Q: The target is a YbjN domain-containing protein from Actinomycetes: MGAVPHLLHVPREEEQQVFSVRTFYDRPHGIDEKPRLLEAIDDWNRRTLWPKVYSHTNDDGTVRLIGEAQMLIGTGVSLEHFVSSTVSWVRASIEFDRWLVEQLGLEADIDSDGDDKPGDDEA

The starting binder is a nanobody, numbered sequentially along its chain: QVQLVESGGGSVQPGESLRLSCQASGRTFSLYDMAWYRQAPGKQRELVARIYVPGNILYGDSAWGRFTISRDNTRNTVYLQMTSLNVEDTAVYYCNGIGLKDLLSLDLEEYWGRGTQVTVSS

Co-folded model of the target and the binder:
């Protein structure tokens, strides 16, 4: 049962194979928002390794964000590690979007004392 | 059943350091994203730090530069090393774990500890 025959059939470049997940965030931004947007994603990127977030600006001035995470898999990983890591990436990608919404706007809206009176549970 | 138990909380002076521990029992958490959260009086619960399965770390704004999260999978334990503590760090600190319930369903399950109090006062 040989890892040796398998290793002999794996080119050196294939041992560096990369699995990537790329998230395309649907929210369009105007070009005048870009400086604020870049500041926010820079803040995010310096706190963690993924998703790495960057912008793409179309000729019409529309800016969209792209998130990306990668794993080297050419050396082999267990199925449990691969699946769990991929799920972690998806969760972090969703978390980035929630974080961005908060950074760009919801802090100015927060005044928590507009909620209902505390009511008894009627259950 | 699975439990997360925090320890290491207490009262300290501003500028001092404290190390929190979170011991998991009932299963191995090496394939879980683990995190520390905190809730100060009158505030919403906030992320302090998370350590993901592949080992990447996310620090919340309040922790960046001062706190360090780490894990020891052989001891099934997560740590939060806090330095340069100030009064705003006073809160109940909670351990959190999220991971796959099983590989086939891809359902997640989430666990919380009961919390440990950290008080920073002069």
């Amino acid at each position: 049962m040989g890892a040796v025959p398998h290793l002999l059939h794996v080119p050196r470049e294939e041992e560096q194979q990369v699995f990537s997940v790329r998230t395309f965030y649907d929210r369009p931004h105007g070009i005048d928002e870009k400086p604020r947007l870049l500041e926010a994603i820079d803040d995010w990127n310096r706190r963690t390794l993924w998703p790495k977030v960057y912008s793409h600006t179309n000729d019409d001035g529309t800016v969209r964000l792209i998130g990306e995470a990668q794993m080297l898999i050419g050396t082999g990983v267990s199925l449990e590690h691969f699946v769990s890591s991929t799920v972690s990436w998806v969760r972090a990608s969703i978390e980035f979007d929630r974080w961005l919404v908060e950074q760009l706007g919801l802090e100015a809206d927060i005044d928590s004392d507009g909620d209902d009176k505390p009511g008894d549970d009627e259950a | 059943q699975v439990q997360l138990v925090e320890s290491g909380g207490g009262s300290v002076q501003p500028g001092e350091s404290l190390r929190l521990s979170c011991q998991a029992s009932g299963r191995t958490f090496s394939l879980y994203d683990m995190a520390w959260y905190r809730q100060a009086p009158g505030k919403q619960r906030e992320l302090v730090a998370r350590i993901y399965v592949p080992g990447n770390i996310l620090y919340g704004d309040s922790a960046w530069g001062r706190f360090t999260i780490s894990r020891d999978n052989t001891r099934n334990t997560v740590y939060l090393q806090m330095t340069s503590l100030n009064v705003e760090d006073t809160a109940v600190y909670y351990c959190n774990g999220i991971g796959l319930k099983d590989l086939l369903s891809l359902d997640l399950e989430e666990y919380w500890g009961r919390g440990t109090q950290v008080t920073v006062s002069s």

Where does it sit?

A: On a mostly helical face. The binder's CDR1 meets target Glu80, Ser88 and Arg91. CDR2 reaches from Trp44 and the loop carrying Trp50 to Glu95, and CDR3 lies against Leu79, Val83 and Val87. All structures and binding outcomes here are computed, not measured.

Q: Characterise the predicted outcome of swapping binder proline 54 to glycine.

A: Improved binding, making this the current lead. In CDR2, Pro54 rests on target Trp50 and Ser85, whereas glycine only grazes Leu49. The pose shifts, and binder Val53 loses target Ser84 while binder Asp61 loses its salt bridge to Arg47. Lost contacts don't explain a gain, but a more flexible loop may settle better.

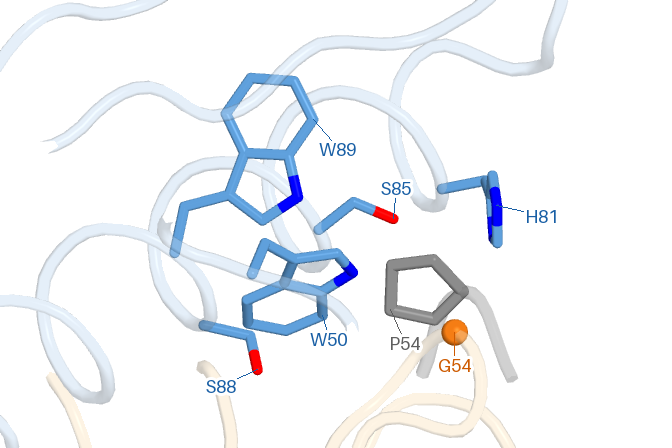
Proline 54 to glycine near target Trp50 and Ser85, with the old side chain gray, the new one orange and target residues blue. The close-ups each come from a single predicted structure, whose polar contacts are dashed; the discussion ignores those that don't recur across predictions.

Q: Is leucine 103 to histidine predicted to weaken or strengthen binding?

A: It weakens it greatly. This CDR3 leucine lies against target Leu79, Glu80 and Val83, and with histidine no reliable pose emerges. A polar ring probably suits that largely greasy patch poorly.

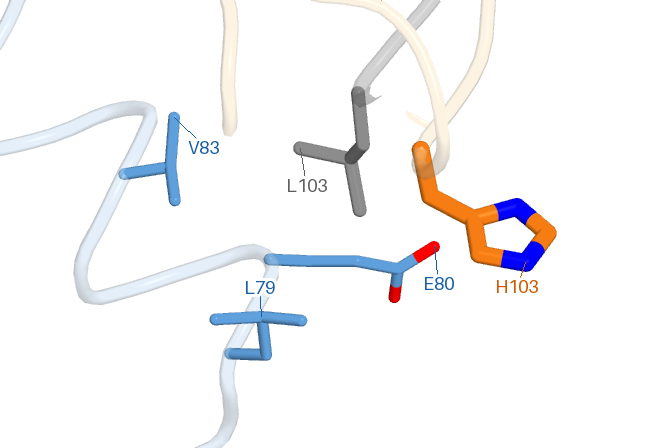
Leucine 103 to histidine, laid onto the earlier design's pose, beside target Leu79, Glu80 and Val83.

Q: Is the leucine 100 to tryptophan design predicted to bind better, worse or the same as the current lead?

A: Far worse. Leu100, also in CDR3, touches target Val83 and Ser84, while the tryptophan design cannot be placed with confidence. The indole may be too bulky to fit against the helix.

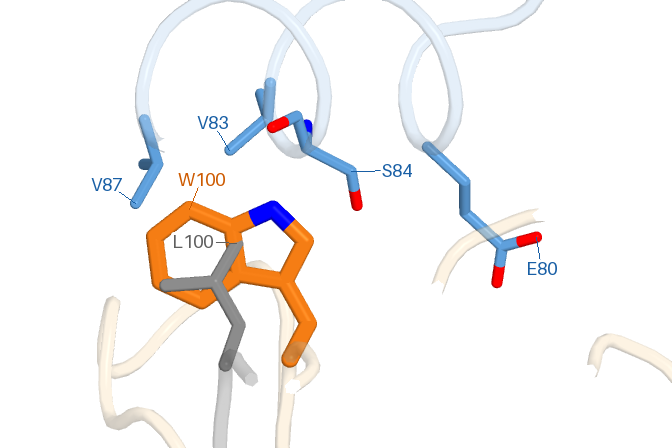
Leucine 100 to tryptophan near target Val83, Ser84 and Val87.

Q: Characterise the expected effect of leucine 58 to phenylalanine.

A: Improved binding, and this becomes the current lead. Leu58 in CDR2 contacts target Trp44 and Glu95. Phenylalanine keeps both and also reaches Trp99, so the gain plausibly comes from an aromatic ring meeting the two tryptophans.

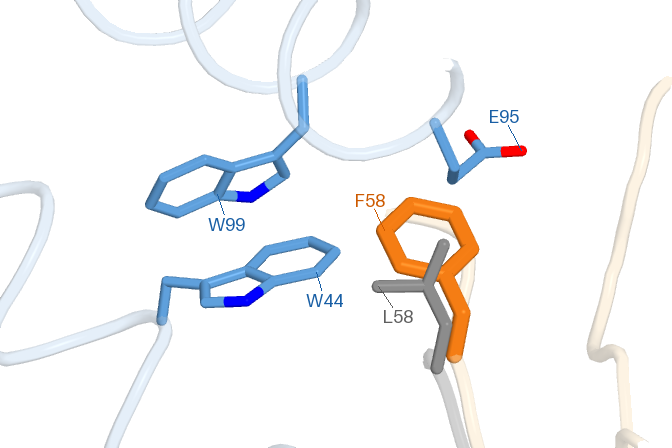
Leucine 58 to phenylalanine with target Trp44, Glu95 and Trp99.

Q: Does leucine 31 to tyrosine weaken or strengthen modelled binding?

A: It strengthens it, and the swap is kept. Both side chains sit in CDR1 against target Glu80, His81 and Ser84, so the contacts alone don't explain it. A broad ring with a hydroxyl may suit this polar surface better.

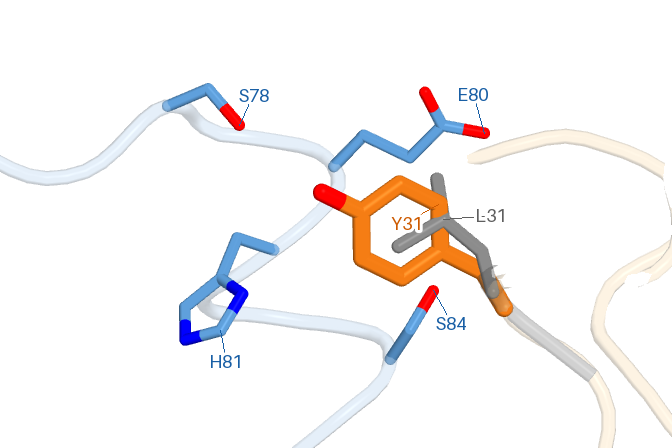
Leucine 31 to tyrosine beside target Glu80, His81 and Ser84.

Q: Is asparagine 56 to histidine predicted to be better, worse or the same?

A: Much worse. Asn56 in CDR2 nestles against target Leu49 and Trp50 and hydrogen-bonds to their backbone. Histidine leaves no trustworthy pose, perhaps because its ring cannot reproduce the small amide's bonding geometry.

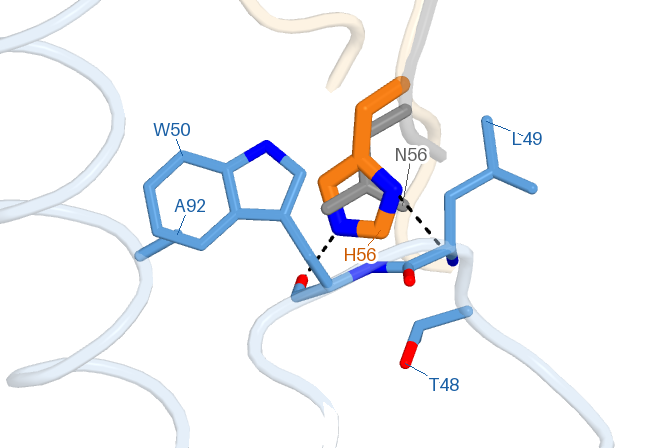
Asparagine 56 to histidine by target Leu49 and Trp50.

Q: Characterise the computed outcome of tyrosine 31 to histidine.

A: Impaired binding, so tyrosine stays. Histidine meets the same target residues, Glu80, His81 and Ser84, leaving the cause unclear. Its smaller ring may cover them less fully.

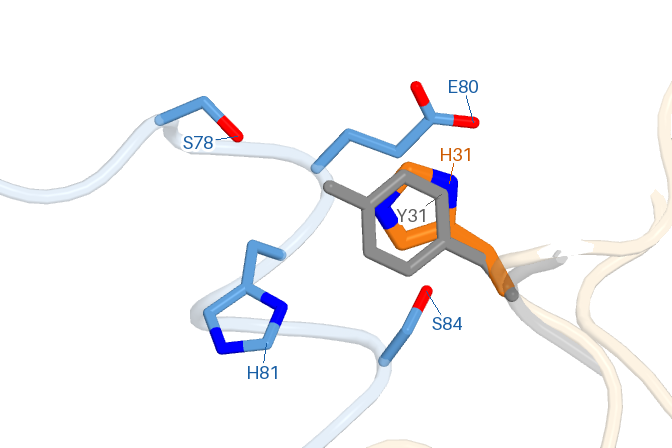
Tyrosine 31 to histidine beside target Glu80, His81 and Ser84.

Q: Should arginine 50 to tyrosine weaken or strengthen predicted binding?

A: It weakens it sharply. Arg50 in CDR2 forms a salt bridge with target Glu95, though it also lies near the positive Arg91. Tyrosine hardly reaches either. The bridge appears to be worth more than relief from that repulsion.

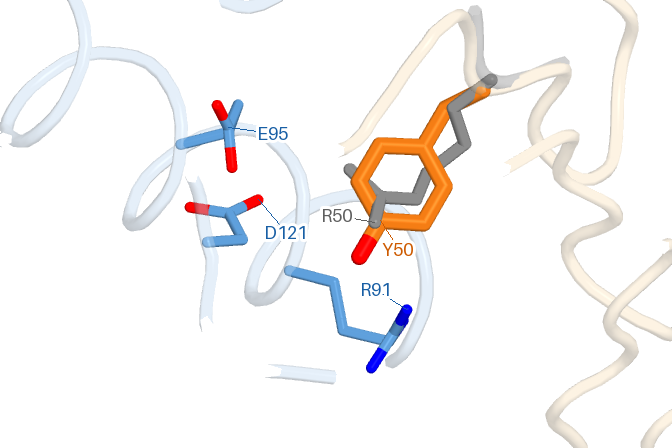
Arginine 50 to tyrosine near target Arg91 and Glu95.

Q: Is a design with both isoleucine 57 to threonine and leucine 100 to glutamine expected to be better, worse or the same?

A: Far worse. Position 57 in CDR2 only brushes target Arg47 and Thr48 either way. Leu100 sits against target Val83 and Val87, which glutamine merely skims, although binder Asp33 gains packing against Arg91. Lost hydrophobic contact is the likelier cause, but the swaps are not separated here.

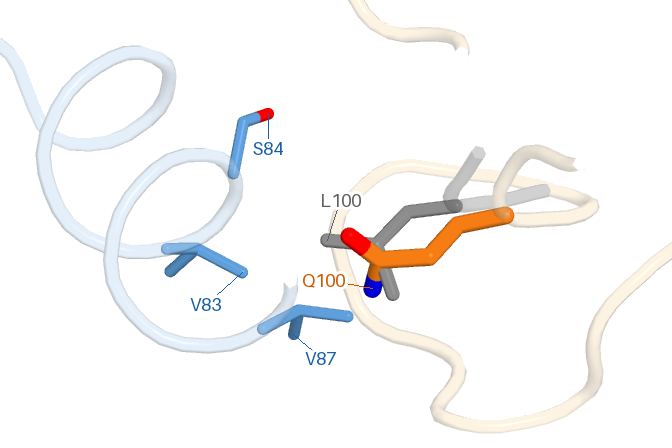
Leucine 100 to glutamine near target Val83, Ser84 and Val87.

Q: Characterise the predicted effect of tyrosine 52 to serine.

A: Severely impaired binding. Tyr52 in CDR2 spreads across target Trp50, Ser88, Arg91 and Ala92, whereas serine makes only faint contact with Trp50 and Ser88. Binder Val53 also loses its backbone hydrogen bond to Ser88. Binder Asp33 again gains packing on Arg91, but removing the ring probably leaves a central gap.

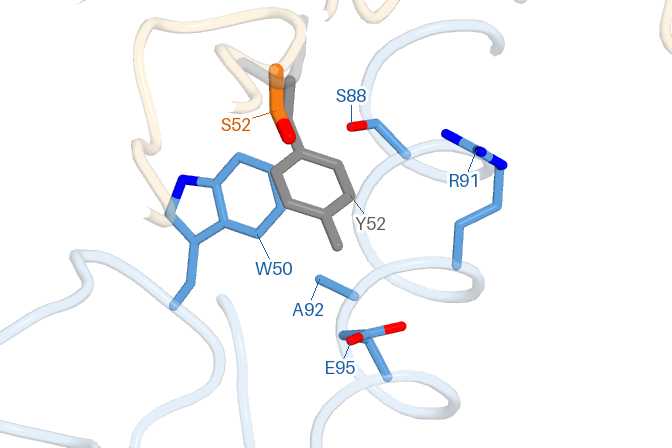
Tyrosine 52 to serine among target Trp50, Ser88, Arg91 and Ala92.

Q: Do valine 53 to isoleucine and leucine 108 to glutamine together weaken or strengthen computed binding?

A: They strengthen it, and both join the current lead. In CDR2, Ile53 keeps valine's packing against target Ser84 and Ser88, without the backbone hydrogen bond. In CDR3, Leu108 scarcely meets target Val87, while glutamine hydrogen-bonds to Arg91.

Elsewhere, binder Tyr31 gains a hydrogen bond to target His81, binder Arg50 no longer crowds Arg91, and binder Tyr52 loses its packing against Trp50 and Ser88. The new polar contacts may help, but neither swap can be credited alone.

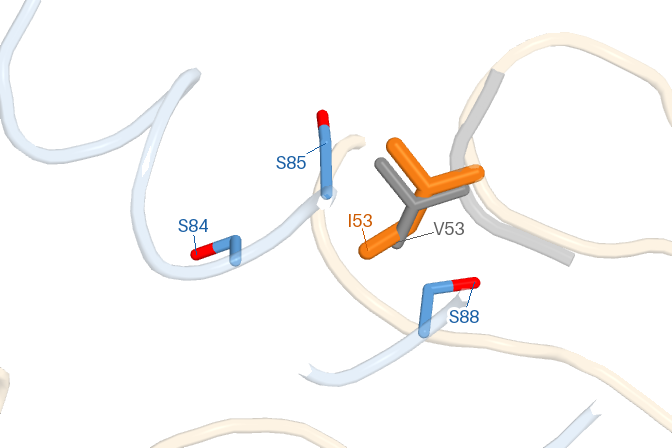
Valine 53 to isoleucine beside target Ser84, Ser85 and Ser88.

Q: Is leucine 100 to arginine modelled as better, worse or the same?

A: Much worse. Arginine keeps target Val83 and adds packing and a hydrogen bond to Ser84, but gives up Val87. Binder Leu103 loses Val83, and binder Tyr31 loses its bond to His81. A new hydrogen bond seemingly cannot pay for a long, charged side chain on this hydrophobic patch.

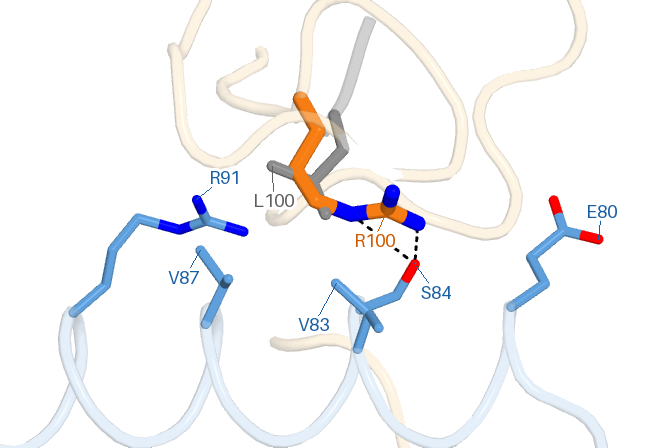
Leucine 100 to arginine near target Val83, Ser84 and Val87.

Q: Characterise the expected outcome of leucine 100 to asparagine.

A: Heavily impaired binding. Asparagine keeps target Val87 but loses Val83, and binder Tyr31 again loses its bond to His81. Since asparagine is close to leucine in size, the position seems to need hydrophobic character as well as fit.

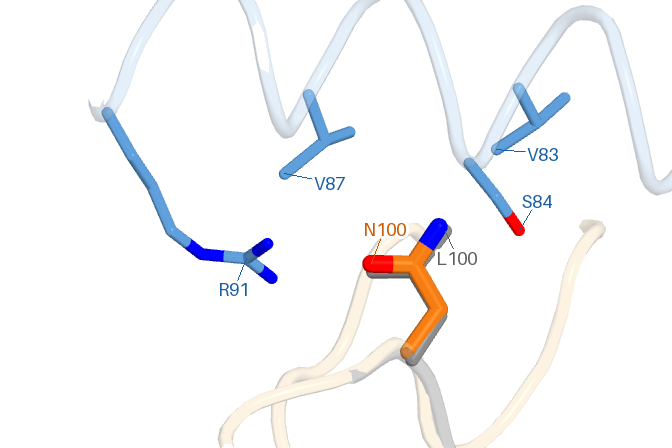
Leucine 100 to asparagine near target Val83 and Val87.

Q: Is tyrosine 31 to aspartate predicted to weaken or strengthen binding?

A: It weakens it. Aspartate still hydrogen-bonds to target His81 and touches Ser84, which binder Leu100 now also contacts. But it trades the ring's packing against Glu80 and His81 for a negative charge beside Glu80, which probably repels.

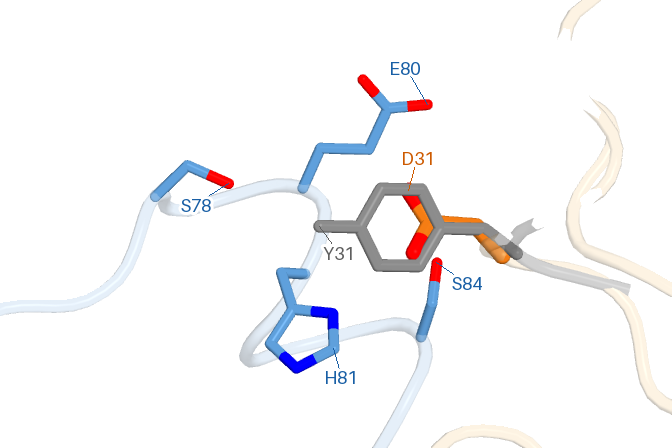
Tyrosine 31 to aspartate beside target Glu80, His81 and Ser84.

Q: Is tyrosine 31 to isoleucine computed to be better, worse or the same?

A: Worse. Isoleucine retains only target Glu80, losing Ser84 and His81 along with the hydrogen bond. Binder Arg50 also loses its salt bridge to Glu95. A short, branched side chain apparently cannot span this surface as tyrosine does.

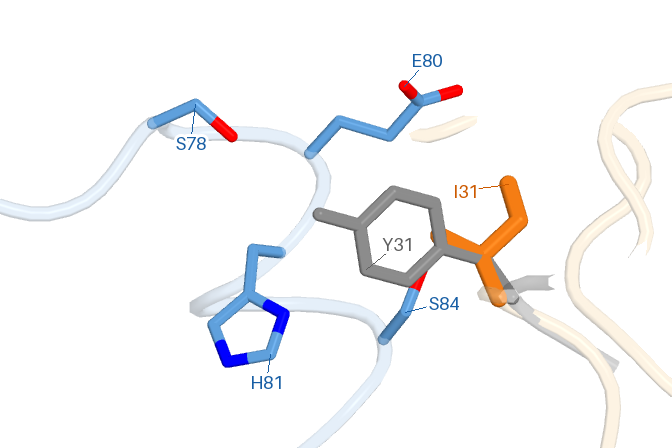
Tyrosine 31 to isoleucine beside target Glu80, His81 and Ser84.

Q: Characterise the modelled outcome of glycine 54 to methionine.

A: Impaired binding. Gly54 only grazes target Trp50, while methionine presses against Trp50 and His81. Proline also makes more contact than glycine and fares worse, suggesting that small size or backbone freedom matters more here than added packing.

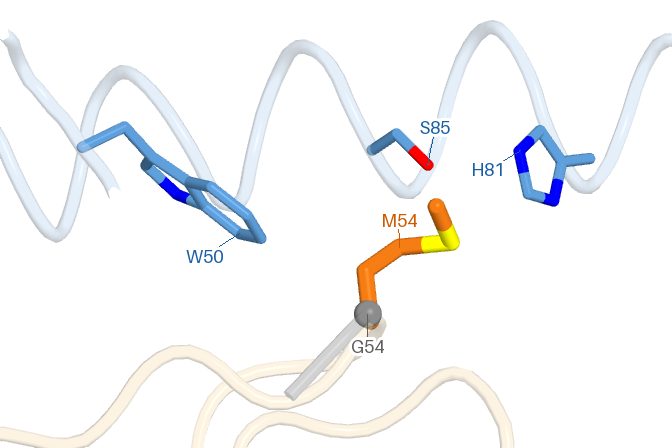
Glycine 54 to methionine near target Trp50, His81 and Ser85.

Q: Which design is best overall?

A: The one combining proline 54 to glycine, leucine 58 to phenylalanine, leucine 31 to tyrosine, valine 53 to isoleucine and leucine 108 to glutamine. It is predicted to bind far better than the start, with a confidently modelled interface.

Its sequence is: QVQLVESGGGSVQPGESLRLSCQASGRTFSYYDMAWYRQAPGKQRELVARIYIGGNIFYGDSAWGRFTISRDNTRNTVYLQMTSLNVEDTAVYYCNGIGLKDLLSLDQEEYWGRGTQVTVSS

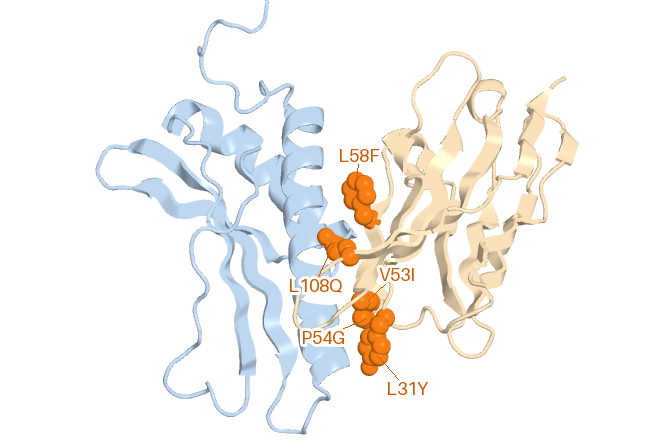
The whole final complex, with the target pale blue, the binder pale orange and side chains that differ from the start as orange spheres.

Q: What does this target want from a binder?

A: The predictions favor leucines at binder positions 100 and 103, covering target Leu79, Val83 and Val87. They favor aromatic rings at three places: Tyr31 over target Glu80 and His81, Tyr52 against Arg91 and Ala92, and Phe58 against Trp44 and Trp99.

On the polar side, they favor binder Asn56 bonding to the target's loop backbone and Arg50 pairing with Glu95. Binder Asp33 bridges to target Arg91, though it is never varied, and Ile53 and Gln108 are supported only as a pair. Position 54 does best as glycine.

They argue against polar or oversized side chains on the hydrophobic patch, a negative charge beside target Glu80, smaller replacements for the binder's Tyr31 and Tyr52, rings in place of its Arg50 or Asn56, and added bulk at position 54.